The target is a GGDEF domain-containing protein from Escherichia coli.

Target sequence: FLLFSLHNFKSINDKWGHHMGDQVIVMVASIIKKSIREEDILGRLGGEEFGIIIKGNAQNLLLSIAERIRKNIEEQCSEKLLSHGPEKITVSIGCFTSKENNLSPSEMLVNADKALYQAKRTGKNKVIIHSK

Starting binder: MSKSDNFGYNLASSVEEYIKRNFKDSVDEEAARYFVIFLQIMFERIMKKGSKKQRKELRKVVKKLYKLFKKKGMSKKLIKILKKLIKDLK

Computed backbone of the complex, before any changes:
């Protein structure tokens, strides 16, 4: 399970307005969609938050997908908005994986939240993975 | 341009696209379990931090999935979880 948060989304809305914020969300979602498989599940969890379920429990696969998403957002969003929007758009990603198949939704979310919080505290624009 | 026009991206449309792509013709029980887990995660986040609009959107999706899973004869456990989500999202 991957939990994403856009950095400075409130500032984007405050500086460029809610229409720009909506455009950023649509663009970010499109980039994520292209970076995952059809069987993977993407949804918006909040204003600036996305969640992804990747089928499988391989830590290397999860980290690889998360790093691809992070890099693609950094490279592609700013390019499209250069003169008409935020100079730089980045995300932090908290990942959680387990070999156990019986984890509750609450456990998945809590652990991904901890990883995301650590990513934000340790420099932002990065992926942190927790495993159990 | 509305939130859903170019990429159809809001809470409901992203989940509806997944349902259409993966559950239209047949529903694998394991795939259904993963999707129900995802809906439960979305529920927990939206009830804590989500807007009233996001609650309504999730509720529409869960209702659609409930009808589909009943028609396809999914397990009583999955059906019961979806029914509870619909009630709690009011």

All structures and binding effects described here are predicted by computation, and none has been measured.

## Variant 1: positions 18 and 41

The binder's Tyr18 goes to Phe and Ile41 to Gln. Tyr18 hydrogen-bonds to the backbone of target Glu39, while Ile41 rests against target Phe1, Pro105 and Met108.

This ranks far worse than the start, and no reliable binding geometry emerges. Either the lost hydroxyl or a polar amide in a greasy patch could be responsible.

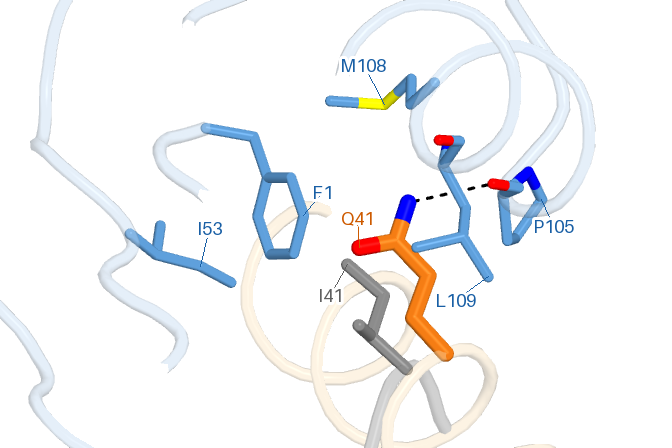
Ile41 (gray) to Gln (orange), with target residues including Phe1, Pro105 and Met108 in blue. In every panel, a dashed line is a polar contact in that particular model; the discussion ignores those that don't recur across predictions.

## Variant 2: positions 10 and 44

Asn10 to Ser changes a loop residue without a stable partner, and Glu44 to Leu replaces one that hydrogen-bonds to target Ser106.

The variant is predicted to bind far better and becomes the running best. Leu44 lies against target Pro105, Ser106 and Leu109, while Ser10 only grazes target Arg44. Leucine probably suits this largely nonpolar patch better than a carboxylate, though neither mutation is tested alone.

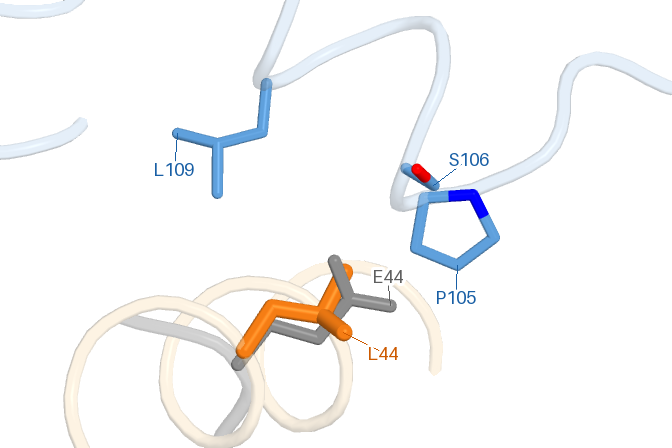
Glu44 to Leu, with target Pro105, Ser106 and Leu109.

## Variant 3: positions 4 and 34

Ser4 to Ala comes with Tyr34 to Asp. Ser4 has no lasting contact, and Tyr34 brushes target Ile41 and Ile53.

The pair ranks worse. Asp34 forms a salt bridge with target Lys55, but losses elsewhere may outweigh it, including binder Phe38's contact with target Phe1.

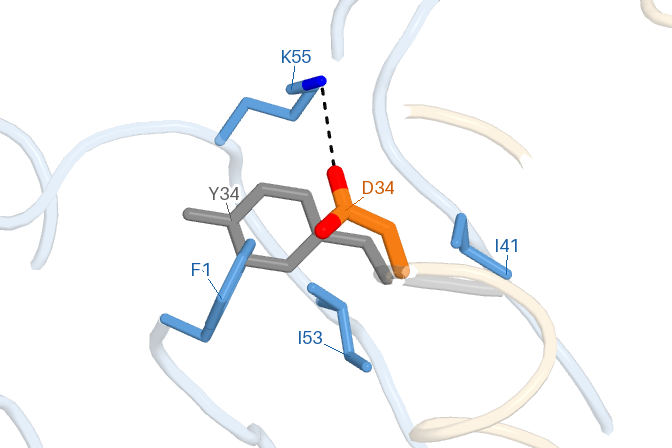
Tyr34 to Asp, with target Ile41, Ile53 and Lys55.

## Variant 4: positions 11 and 14

The mutations are Leu11 to Val and Ser14 to Leu. Leu11 leans on target Arg44, while Ser14, in the first helix, hydrogen-bonds to that residue's backbone and touches target Gly43.

This ranks better, and both mutations join the running best. Val11 makes only glancing contact, but Leu14 reaches target Ala29, Leu42, Gly43 and Phe50. Filling that hydrophobic pocket plausibly more than repays the lost hydrogen bond.

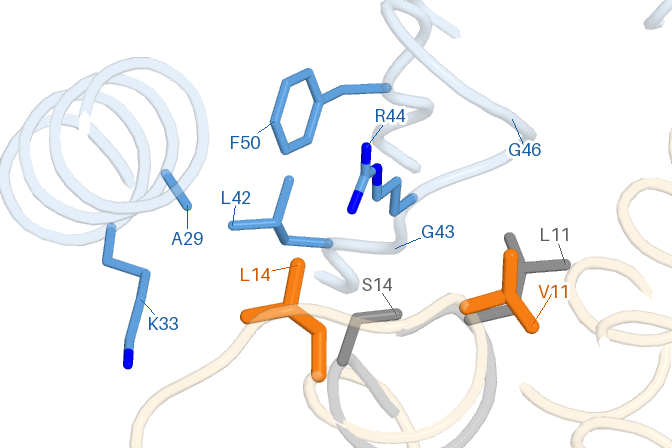
Ser14 to Leu and Leu11 to Val, with target Ala29, Leu42, Arg44 and Phe50.

## Variant 5: positions 35 and 51

Phe35 to Leu alters a contact with target Ile41, and Ser51 to Thr changes an unengaged loop residue.

Predicted binding is about the same, so variant 4 stays. Leu35 still meets target Ile41, suggesting that this contact needs no aromatic ring.

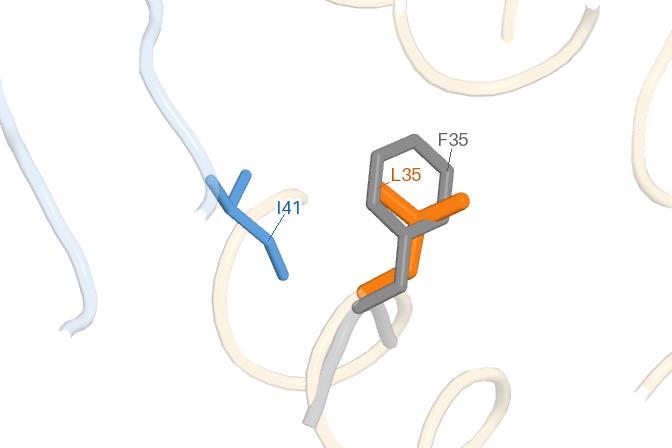
Phe35 to Leu, beside target Ile41.

## Variant 6: positions 7 and 45

Phe7 to Gln is paired with Arg45 to Leu. Phe7 has no regular partner, whereas Arg45 lies along target Leu45 and Leu109 and forms salt bridges with target Glu49 and Asp113.

The result ranks far worse. The new leucine keeps the nonpolar contacts but loses both bridges, which is the likely cost. A new bridge from binder Lys49 to target Glu49 apparently cannot compensate.

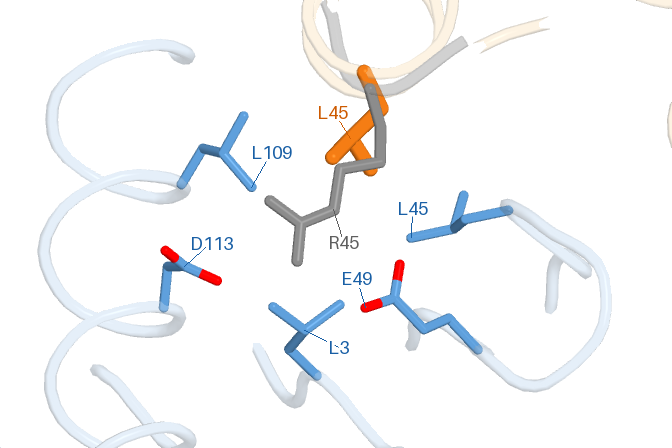
Arg45 to Leu, with target Leu45, Glu49, Leu109 and Asp113.

## Variant 7: positions 14 and 42

Leu14 to Glu changes the residue in the hydrophobic pocket, and Met42 to Trp enlarges one touching target Leu45.

Binding is predicted to be far worse. Trp42 keeps its partner, but Glu14 abandons the pocket and merely skims target Lys33, probably because burying a charge is costly.

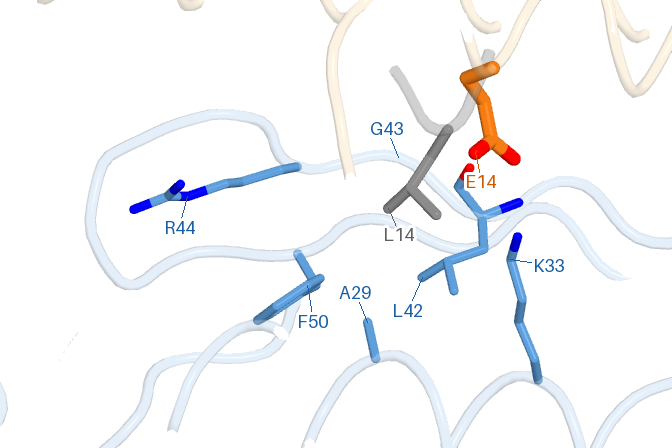
Leu14 to Glu, with target Ala29, Lys33, Leu42 and Phe50.

## Variant 8: positions 34 and 77

Tyr34 to Asp returns, now with Lys77 to Glu. Tyr34 lightly touches target Ile41 and Ile53, and Lys77 has no persistent contact.

The ranking is essentially unchanged, and neither is kept. Asp34 again pairs with target Lys55, a bridge that may only repay the cost of shedding water.

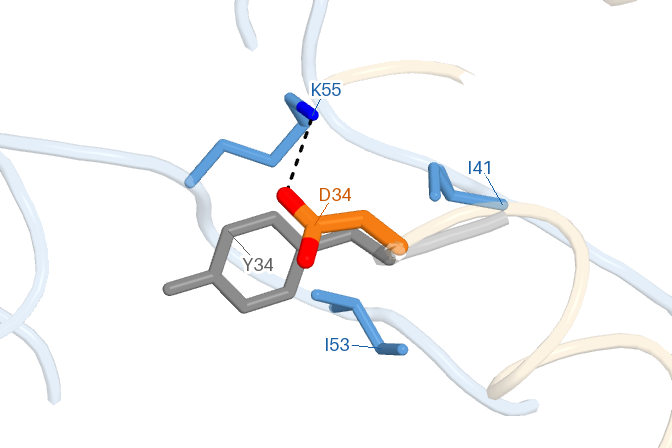
Tyr34 to Asp, near target Ile41, Ile53 and Lys55.

## Variant 9: positions 4 and 54

Ser4 to Ala, at an unengaged position, accompanies Gln54 to Glu, where glutamine grazes target Gly46 and Gly47.

This ranks level with the running best, which stays. Contacts at both positions are unchanged. Each mutation from variant 3 has now been tolerated in another setting, so that earlier drop has no clear single cause.

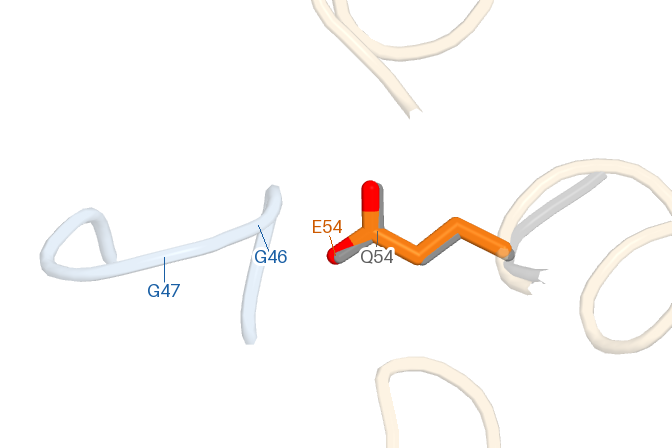
Gln54 to Glu, with target Gly46 and Gly47.

## Variant 10: positions 33 and 35

Here the mutations are Arg33 to Tyr and Phe35 to Val. Arg33 just reaches target Asn101, and Phe35 sits against target Ile41.

Predicted binding hardly moves, and neither carries forward. Both new residues touch those same partners faintly, so these positions seem peripheral.

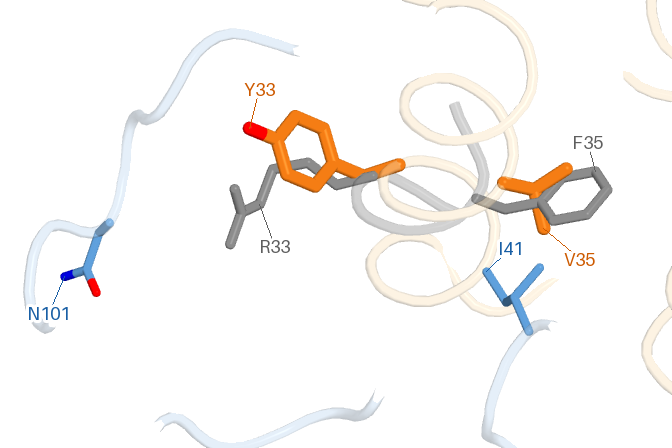
Phe35 to Val and Arg33 to Tyr, with target Ile41 and Asn101.

## Variant 11: positions 10 and 38

Ser10 to Glu is combined with Phe38 to Trp. Ser10 brushes target Arg44. Phe38, in the second helix, nestles on the target's sheet among Phe1, Ile41, Leu42, Gly43, Gly51, Ile52 and Ile53, beside loop residue Leu45.

The variant ranks far worse. Glu10 gains a salt bridge to target Arg44, but the binder shifts and its Leu14 loses target Leu42. Tryptophan is probably too bulky for this site.

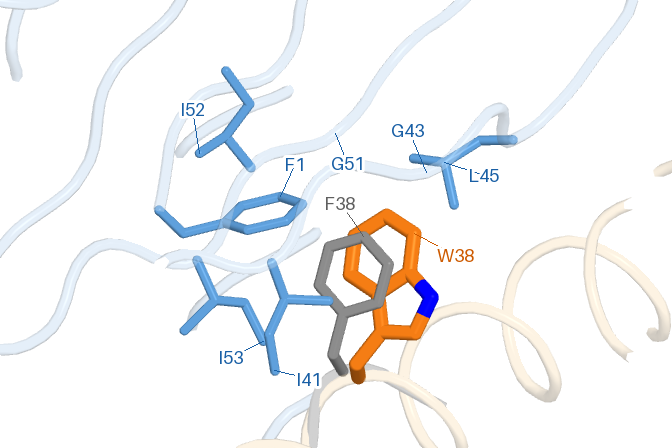
Phe38 to Trp, with target Phe1, Ile41, Gly43, Gly51 and Ile53.

## Variant 12: positions 14 and 21

Leu14 to Pro changes the pocket residue, and Arg21 to Trp replaces the salt-bridge partner of target Glu38.

Together they are predicted to bind far worse. Pro14 retains only target Gly43, and Trp21 finds no stable partner. An emptier pocket, a missing bridge and proline's strain on the helix could all contribute.

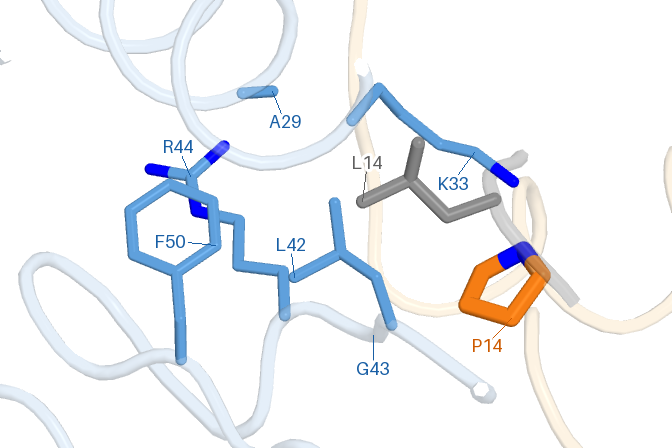
Leu14 to Pro, with target Ala29, Leu42, Gly43 and Phe50.

## Variant 13: positions 38 and 42

Phe38 to Trp now comes with Met42 to Phe. The original residues contact the target's sheet and its Leu45, respectively.

The ranking is far worse. Phe42 keeps its contact, but Trp38 holds only target Ile41, Gly43 and Ile53, and the binder moves again. Two displaced tryptophan variants strengthen the case for a size limit.

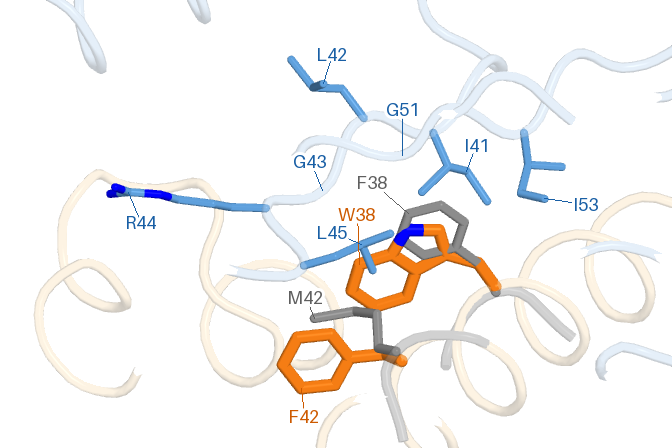
Phe38 to Trp and Met42 to Phe, with target Ile41, Gly43, Leu45 and Ile53.

## Variant 14: positions 1 and 14

Met1 to Gln changes a residue that grazes target His19, and Leu14 to Ile puts an isomer at the pocket position.

This is predicted to bind far worse. Ile14 reaches only target Gly43, and binder Glu17 loses its bridge to target Lys33. Branching next to the backbone may keep isoleucine out of the pocket, although Gln1, now without a partner, could also matter.

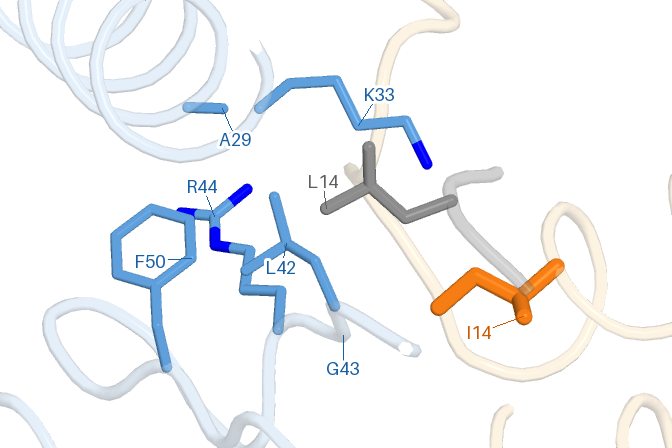
Leu14 to Ile, with target Ala29, Leu42, Gly43 and Phe50.

## Variant 15: positions 14 and 21

Leu14 to Ala and Arg21 to Ile revisit the pocket and the bridge to target Glu38.

The combination ranks far worse. Ala14 scarcely reaches target Leu42, and Ile21 makes no lasting contact. Alanine looks too short, though its effect cannot be separated from the lost bridge.

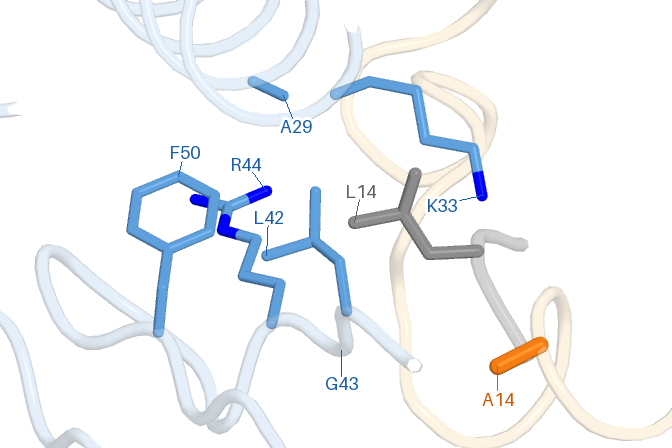
Leu14 to Ala, with target Ala29, Leu42 and Phe50.

## Variant 16: positions 22 and 38

Asn22 to Thr joins Phe38 to Leu. Asn22 hydrogen-bonds to the backbone of target Glu38, and Phe38 covers the target's sheet.

Predicted binding is worse. Thr22 loses the hydrogen bond, and Leu38 touches only target Ile41 and Ile53. Leucine probably cannot cover the sheet's glycines as a flat ring does.

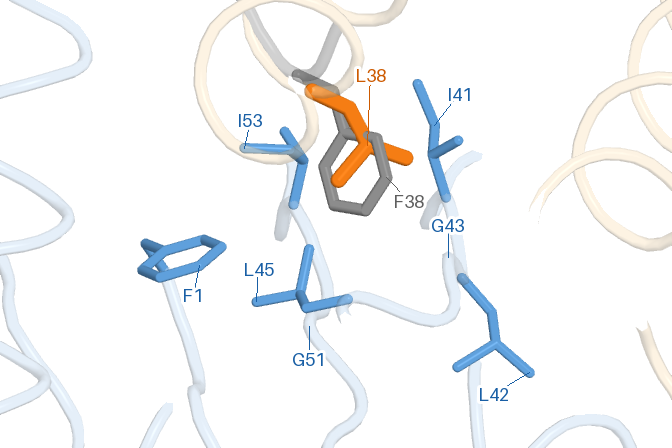
Phe38 to Leu, with target Ile41, Gly43, Gly51 and Ile53.

## Variant 17: positions 14 and 18

Leu14 to Ile, in the pocket, is paired with Tyr18 to Met. Tyr18 rests on target Glu39 and Ile41 and hydrogen-bonds to the former's backbone.

This ranks worse. Ile14 contacts only target Leu42, while Met18 settles against target Lys33, Ile41 and Leu42 without the hydrogen bond. Methionine may partly make up for isoleucine's poor fit, which would explain a smaller drop than in variant 14.

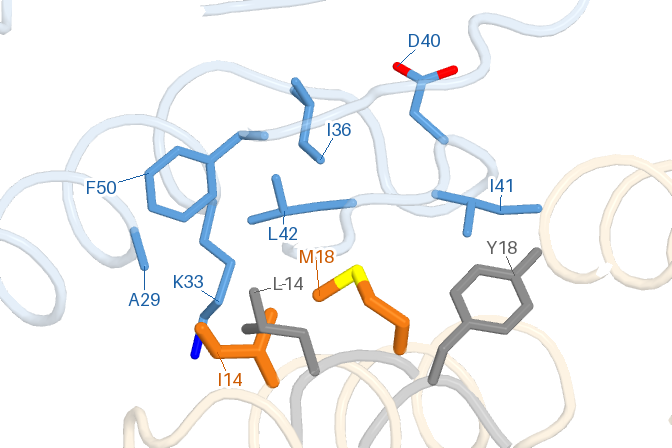
Tyr18 to Met and Leu14 to Ile, with target Lys33, Ile41 and Leu42.

## What the predictions favor

The overall best is variant 4, which ranks far better than the start and carries Asn10 to Ser, Leu11 to Val, Ser14 to Leu and Glu44 to Leu.

Final binder: MSKSDNFGYSVASLVEEYIKRNFKDSVDEEAARYFVIFLQIMFLRIMKKGSKKQRKELRKVVKKLYKLFKKKGMSKKLIKILKKLIKDLK

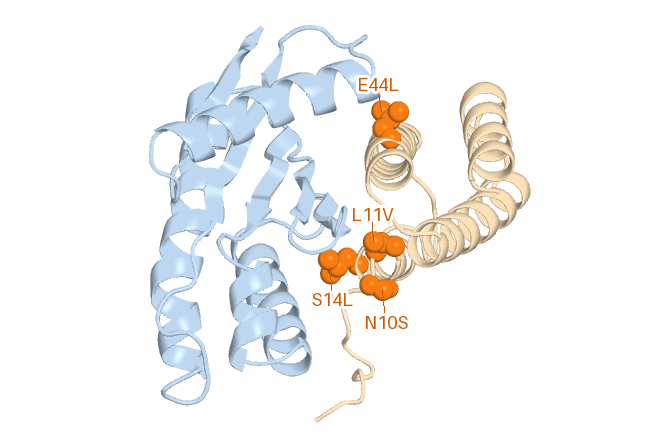
The final complex, with the target pale blue, the binder pale orange and mutated side chains as orange spheres.

Because mutations come in pairs, preferences at single positions are inferences. The predictions favor a closely fitted hydrophobic face on the binder: Leu14 in the pocket by target Ala29, Leu42 and Phe50, Phe38 over the target's sheet, and Ile41 and Leu44 against the target helix bearing Pro105.

Around that face, they favor keeping binder Arg45 bridged to target Glu49 and Asp113, and binder Tyr18, Arg21 and Asn22 bonded to the target loop containing Glu38 and Glu39. Binder positions 33, 35 and 54 tolerate the changes tried, and new salt bridges from positions 10 and 34 bring no evident gain.

The changes to avoid in the binder are a charged, tiny, beta-branched or proline residue at 14, a larger ring or an aliphatic replacement at 38, and loss of the positive charge at 45. A polar residue at 41 and loss of the hydroxyl at 18 are also suspect.